# Minibinder variants against an EthD domain-containing protein

The target is a bacterial EthD domain-containing protein.

Target sequence: MVKYTVLVTRKAGLTWEEYDAYWKNHHGTVVKSVPEFMRHVRKYVQGHLVKGAMPFGAAGGYDGIAELWFDSVEELETAFKEPRYLAIIRPDELKFADLEKCMTFITEEIQVV

Starting binder sequence: SEEEEVRRLKEEILRLLAELAKYNKEKSRLVRKAFIKYGGDSIEWLKELIEVIKEATEEAKEEARAAAQ

The two are predicted to dock like this:
């Protein structure tokens, strides 16, 4: 099992509130509406910044975290090449995120506790 | 040839996006951007995208008709 992590940069011109509301309330519905993509996904979690929390590292950075789990790298690659992902989900991402400024990681998890 | 078929399908996609734009300009623009940036050359992939654009166009036509009533 592998995890795909996206450090999300919000689209220029959106307020934090517009970005957060769209991603939280609308994008998830669009993603769930595409079974051809969802059949590959074991878990999908959105990490929304906690208002008022103090950052502990370098100032600035990203506006949120998306996490998706897949059975393998092959399943992950197949999922993101699905035609309906590219035609339906990807255009919706462009409404709230600056994809070129997002960072992505593919990891295996080691449970420490 | 396979190359000629891919070119034909890509031309059809662009034509269908122009038609979609008549009814929903924003969706046409976003799909076009995603297609140009991230689209592939698989015949099966291109054919499926054609069907999705046709579906979106029919939905947009229905929305325009309902709004005019």
């Amino acid at each position: 099992m592998v995890k795909y992590t996206v450090l999300v940069t919000r689209k220029a011109g959106l307020t934090w509130e517009e970005y957060d509301a769209y991603w939280k309330n609308h994008h998830g519905t669009v993603v769930k509406s595409v079974p051809e993509f969802m059949r590959h996904v074991r878990k999908y979690v959105q990490g929304h910044l906690v208002k008022g929390a103090m950052p502990f590292g370098a100032a600035g950075g990203y506006d949120g975290i998306a996490e998706l789990w897949f059975d393998s790298v092959e399943e992950l690659e197949t999922a993101f090449k699905e035609p309906r992902y590219l035609a339906i989900i990807r255009p919706d991402e462009l409404k709230f995120a600056d994809l070129e400024k997002c960072m992505t990681f593919i990891t295996e998890e080691i449970q420490v506790v | 040839s396979e190359e000629e078929e891919v070119r034909r399908l890509k031309e059809e996609i662009l034509r269908l996006l122009a038609e979609l734009a008549k009814y929903n300009k924003e969706k046409s623009r976003l799909v076009r951007k995603a297609f140009i940036k991230y689209g592939g050359d698989s015949i099966e992939w291109l054919k499926e995208l054609i069907e999705v654009i046709k579906e979106a166009t029919e939905e947009a036509k229905e929305e325009a008709r309902a709004a005019a009533q």

All structures and binding outcomes here are computed, and none is measured.

## Ala34 to Glu

For the binder carrying Ala34 to Glu, predicted association with the target is on par with the starting design. In binder helix 2, alanine rests against the target's Arg90 and Pro91, whereas glutamate meets Leu86 and forms a salt bridge with Arg90. The binder shifts, however, giving up contacts with target Leu94 and Lys95 and a salt bridge to Glu100. Gains and losses may cancel, and Ala34 stays.

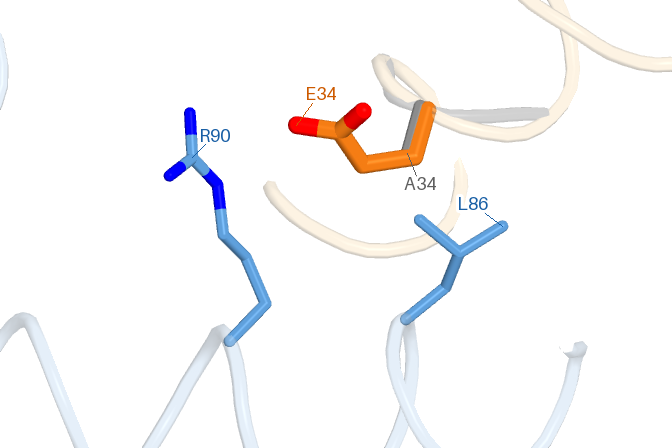
Ala34 to Glu near target Leu86 and Arg90, with the old binder overlaid on the new pose (old side chain gray, new orange, target blue). Here and below, any dashes link polar atoms that lie close in one sampled model; the text follows the consensus of the predictions, so the two can differ.

## Val31 to Lys

Under Val31 to Lys, predicted binding is worse. This helix 2 valine grazes the target's Ala87 and Pro91, and the mutant cannot be placed reliably on the target. A long, charged side chain probably suits that nonpolar patch poorly, so Val31 remains.

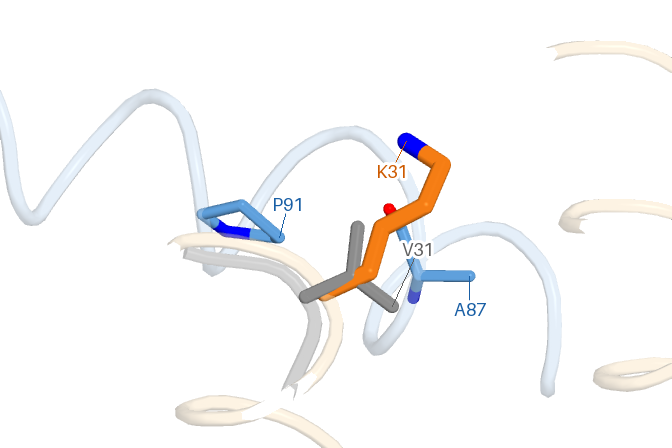
Val31 to Lys, overlaid on the earlier pose, with target Ala87 and Pro91.

## Glu48 to Pro and Glu55 to Asn

With Glu48 to Pro and Glu55 to Asn, modelled affinity moves downward. Both helix 3 glutamates form salt bridges with target Arg84, and Glu48 also lies against target Pro83. The mutant has no dependable bound structure and is dropped. Lost charge or a helix disturbed by proline could be responsible, but the pair does not separate these effects.

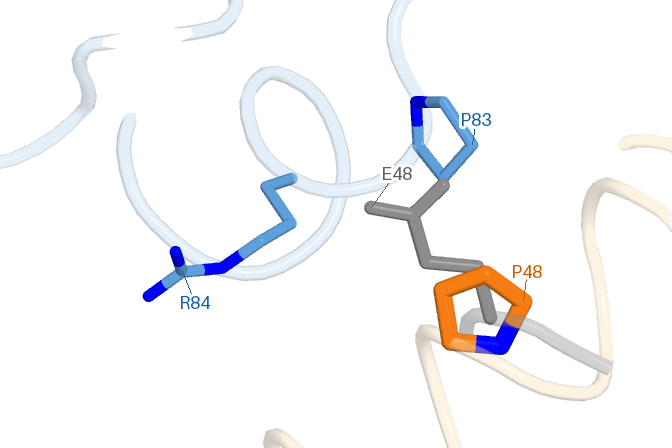
Glu48 to Pro, with target Pro83 and Arg84.

## Leu30 to Gln and Lys37 to Leu

Leu30 to Gln with Lys37 to Leu is a probable wash in predicted binding. In helix 2, Leu30 covers the target's Pro91, Leu94 and Lys95, of which glutamine keeps only Pro91. Replacing Lys37 removes its salt bridge to target Glu100. The binder repositions, and a new hydrogen bond from its Lys27 to the backbone of target Ala87 may help compensate. Neither replacement is kept.

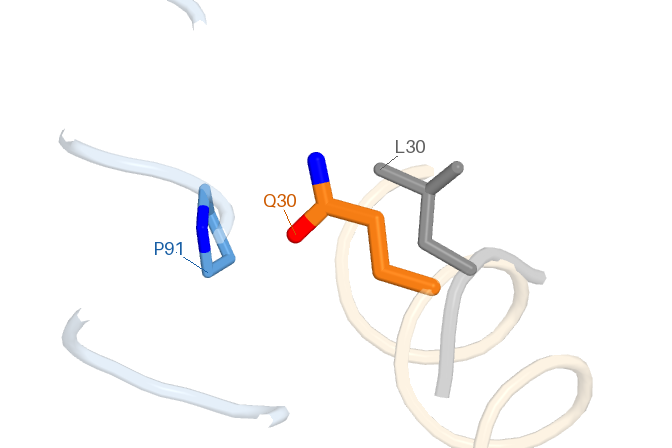
Leu30 to Gln beside target Pro91, with the old binder overlaid on the new pose.

## Val52 to Asp

For the binder carrying Val52 to Asp, computed association is disfavored relative to the best design so far. Valine in helix 3 nestles against the target's Arg84, Ala87 and Ile88, while the mutant's placement is uncertain. Aspartate may hold its charge too near the nonpolar residues, and it also forms helices poorly. Val52 stays.

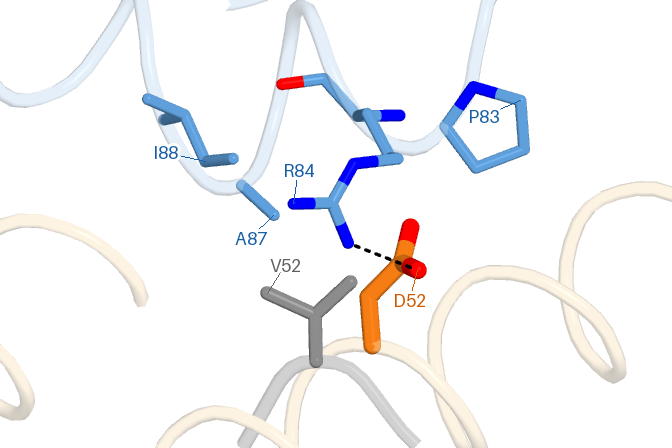
Val52 to Asp, with target Pro83, Arg84, Ala87 and Ile88.

## Val52 to Glu

Under Val52 to Glu, predicted binding is essentially unaffected. Glutamate loses valine's contacts with target Ala87 and Ile88 but adds a salt bridge to Arg84. Its longer reach may explain why it is tolerated where aspartate is not. The replacement is not carried forward.

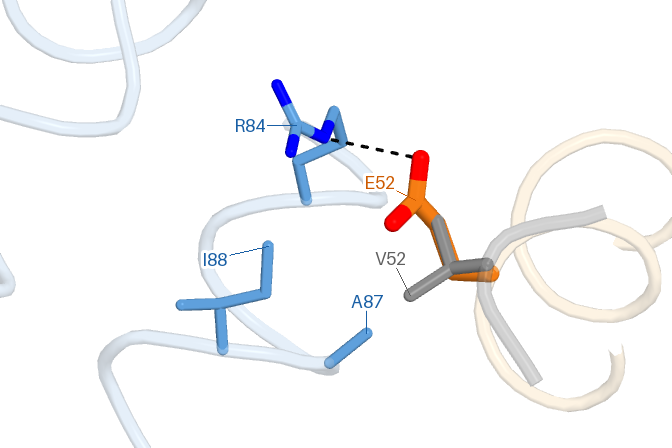
Val52 to Glu, with target Arg84, Ala87 and Ile88.

## Val31 to Ser

With Val31 to Ser, expected affinity hardly moves. Like valine, serine only brushes the target's Ala87 and Pro91. Alongside the lysine mutant, this suggests that the site accepts a small polar group more readily than length or charge. Val31 is retained.

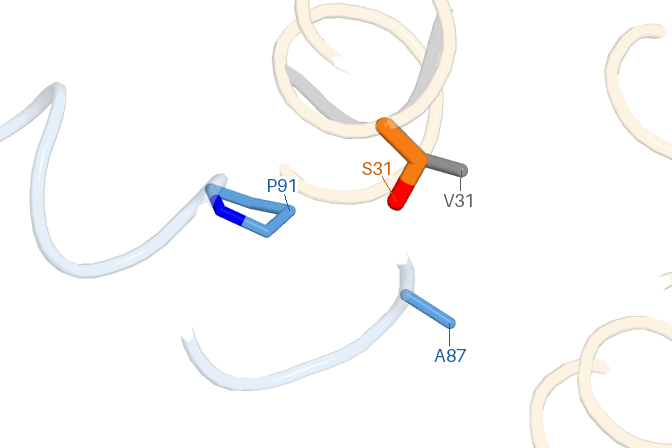
Val31 to Ser, with target Ala87 and Pro91.

## Ala34 to Lys and Glu55 to Met

Ala34 to Lys with Glu55 to Met is predicted to impair binding. No trustworthy complex emerges, but lysine would bring positive charge to where alanine meets target Arg90, and methionine cannot keep the salt bridge to target Arg84. Either could contribute, and both are discarded.

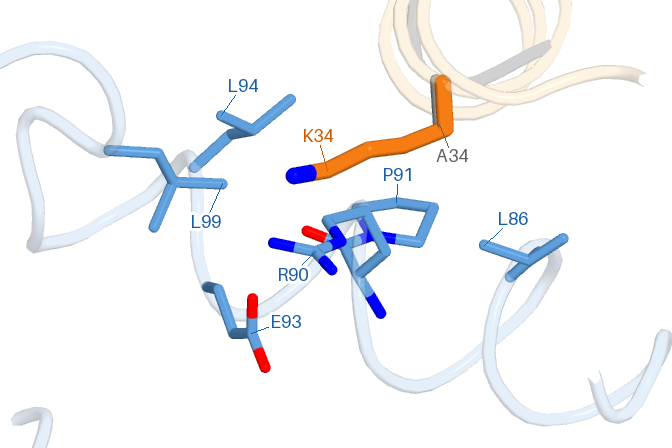
Ala34 to Lys, overlaid on the earlier pose, with target Leu86, Arg90, Pro91, Glu93, Leu94 and Leu99.

## Ala56 to Thr

For the binder carrying Ala56 to Thr, predicted association is strongly favored over the best design so far. Neither residue at this helix 3 position touches the target consistently, although binder Ala34 and Leu49 now both reach target Leu86. Threonine may adjust how the helices sit, but the contacts do not explain so large a gain. This mutant becomes the best design so far.

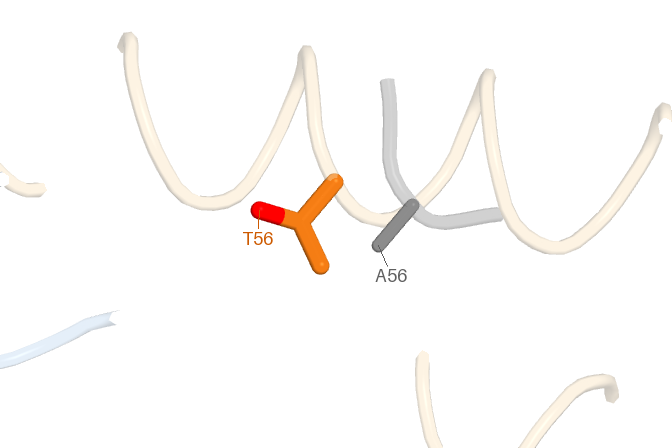
Ala56 to Thr, with no target residue near enough to draw.

## Leu49 to His

Under Leu49 to His, modelled binding is far worse. Leucine in helix 3 makes a hydrophobic contact with target Leu86, and the mutant finds no convincing bound position. A rigid, polar ring probably fits this surface badly, and histidine is not kept.

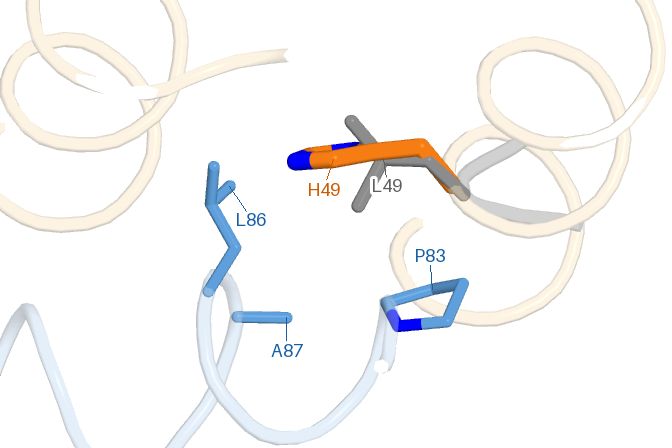
Leu49 to His, overlaid on the earlier pose, with target Pro83, Leu86 and Ala87.

## Leu49 to Ile

With Leu49 to Ile, computed affinity moves downward. Isoleucine keeps target Leu86 and adds Pro83, and further contacts form elsewhere, though binder Ala34 loses target Leu86. These changes do not readily account for the decline; branching close to the backbone may be awkward here. The replacement is dropped.

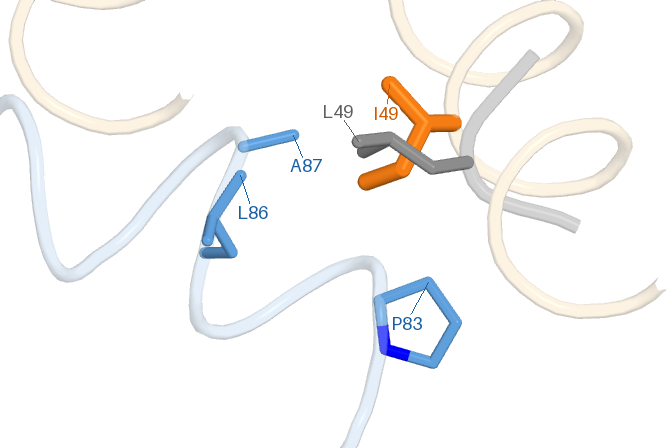
Leu49 to Ile, with target Pro83, Leu86 and Ala87.

## Glu55 to Asn

Glu55 to Asn on its own is a probable impairment to modelled binding. Glutamate pairs with target Arg84, whereas the shorter, neutral asparagine makes no lasting target contact. Losing that salt bridge is the likely cost, and Glu55 stays.

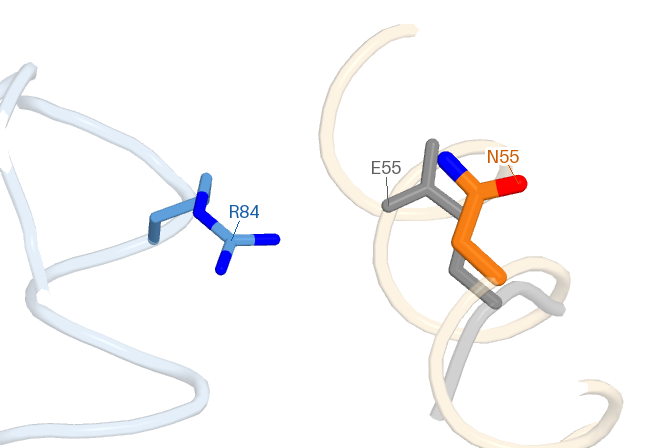
Glu55 to Asn, with target Arg84.

## Phe35 to Glu

For the binder carrying Phe35 to Glu, predicted association is weaker than for the best design so far. The helix 2 phenylalanine lightly touches target Leu86, a contact glutamate lacks. The binder moves, gaining contacts through its Lys27 and Tyr38 but losing others with target Arg90, Leu94 and Lys95. The ring may help seat the helix, and it is retained.

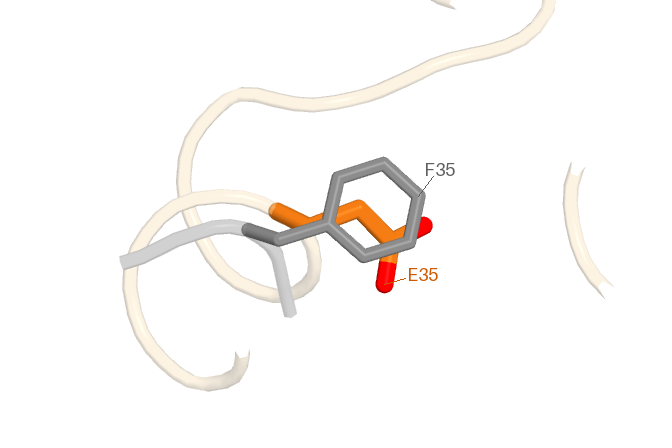
Phe35 to Glu, with the old binder overlaid on the new pose and no target residue near enough to draw.

## Leu49 to Ala

Under Leu49 to Ala, predicted binding is better. Alanine touches target Pro83 instead of Leu86, while binder Phe35 settles against the target's Pro83, Leu86 and Ala87. Some helix 2 contacts with target Arg90, Leu94 and Lys95 disappear. The small side chain plausibly leaves room for the ring, which histidine and isoleucine would do less well. Ala49 joins Thr56 in the best design so far.

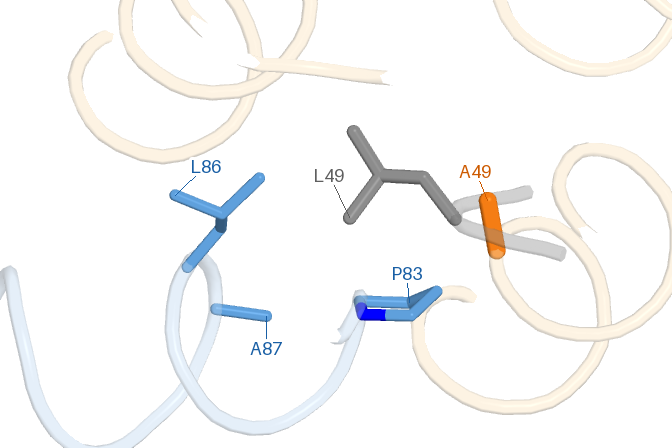
Leu49 to Ala, with target Pro83, Leu86 and Ala87.

## Ala34 to Gly and Val52 to Gly

With Ala34 to Gly and Val52 to Gly, expected affinity moves upward. Ala34 lies against target Leu86, and Val52 against target Pro83, Arg84 and Ala87, but the glycines only skim the surface. The binder resettles, bringing its Glu26 onto target Leu94 and its Leu30 onto target Arg90 and Leu99. Binder Phe35 leaves target Pro83, and binder Tyr38 loses its hydrogen bond to target Arg90. Less bulk may permit a better overall fit, though neither replacement can be credited alone. Both are carried forward.

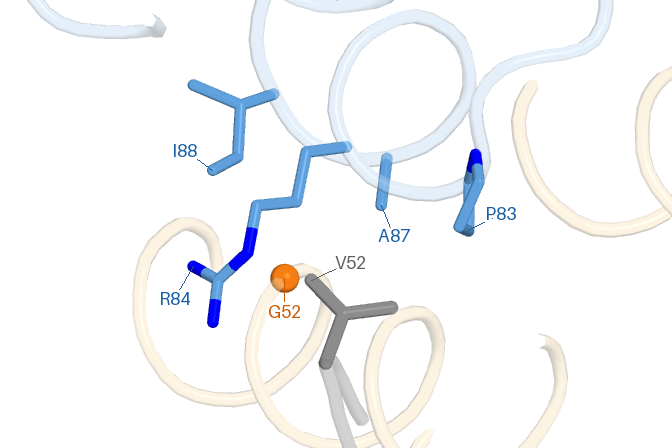
Val52 to Gly, with target Pro83, Arg84, Ala87 and Ile88.

## Glu48 to Leu

Glu48 to Leu is predicted to impair binding severely. Glutamate rests on target Pro83 and forms a salt bridge with Arg84, despite the like charge of target Glu36 nearby. With leucine, the bound arrangement is uncertain. The salt bridge appears to outweigh any repulsion, and Glu48 stays.

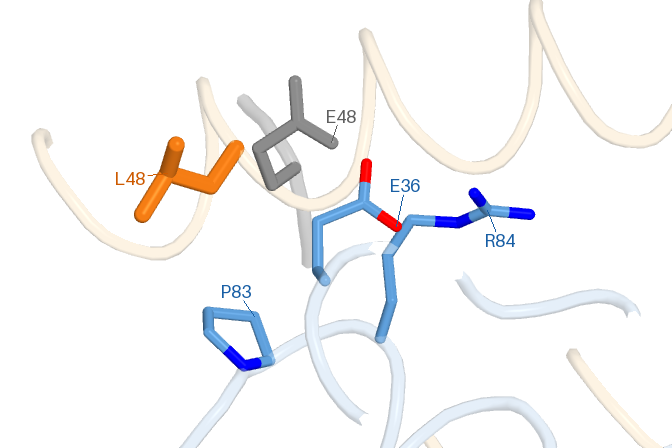
Glu48 to Leu, with target Glu36, Pro83 and Arg84.

## Leu30 to Met

For the binder carrying Leu30 to Met, computed association is disfavored relative to the best design so far. Methionine keeps leucine's contacts with target Arg90, Leu94 and Leu99 and adds Pro91, but binder Lys27 now sits near target Lys95. That repulsion, or the cost of ordering a more flexible side chain, may outweigh the added contact. Leu30 is retained.

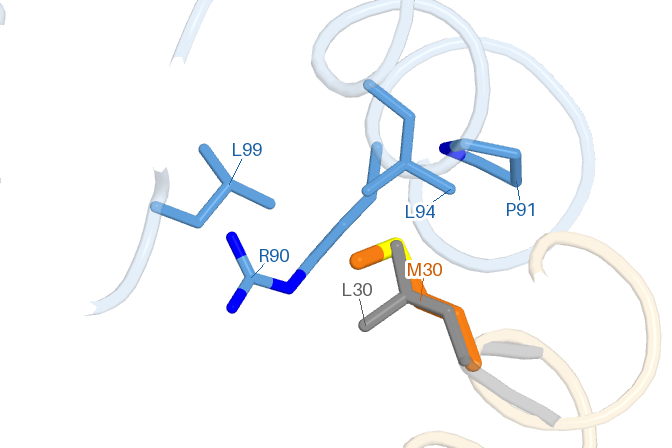
Leu30 to Met, with target Arg90, Pro91, Leu94 and Leu99.

## Ala34 to Gly, Leu49 to Ala, Val52 to Gly and Ala56 to Thr together

The best design overall combines these replacements and is predicted to bind far better than the starting design, with a confidently modelled interface.

Final binder sequence: SEEEEVRRLKEEILRLLAELAKYNKEKSRLVRKGFIKYGGDSIEWLKEAIEGIKETTEEAKEEARAAAQ

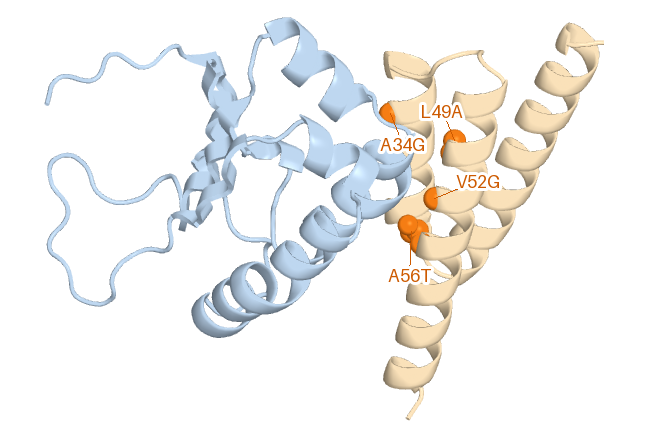
The final complex, with the target pale blue, the binder pale orange and the side chains that differ from the start as orange spheres.

The predictions favor a binder that covers the target's helical surface with nonpolar side chains. Binder Leu30 meets target Arg90, Leu94 and Leu99, and binder Val31 meets target Ala87 and Pro91. The binder's aromatic Phe35, Tyr38 and Trp45 gather around target Leu86, with the tryptophan also hydrogen bonding to the backbone of target Lys81. Alongside them, small binder residues are favored: alanine at 49 and, as a pair, glycines at 34 and 52.

Among polar binder residues, the predictions favor glutamate at 48 to pair with target Arg84, glutamate at 55, which ends up against target Ile88, and threonine at 56, which in the final complex hydrogen bonds to the backbone of target Ala87. They argue against removing the charge at 48 or 55, and against methionine at 30, lysine at 31, glutamate at 35, histidine or isoleucine at 49, and aspartate at 52.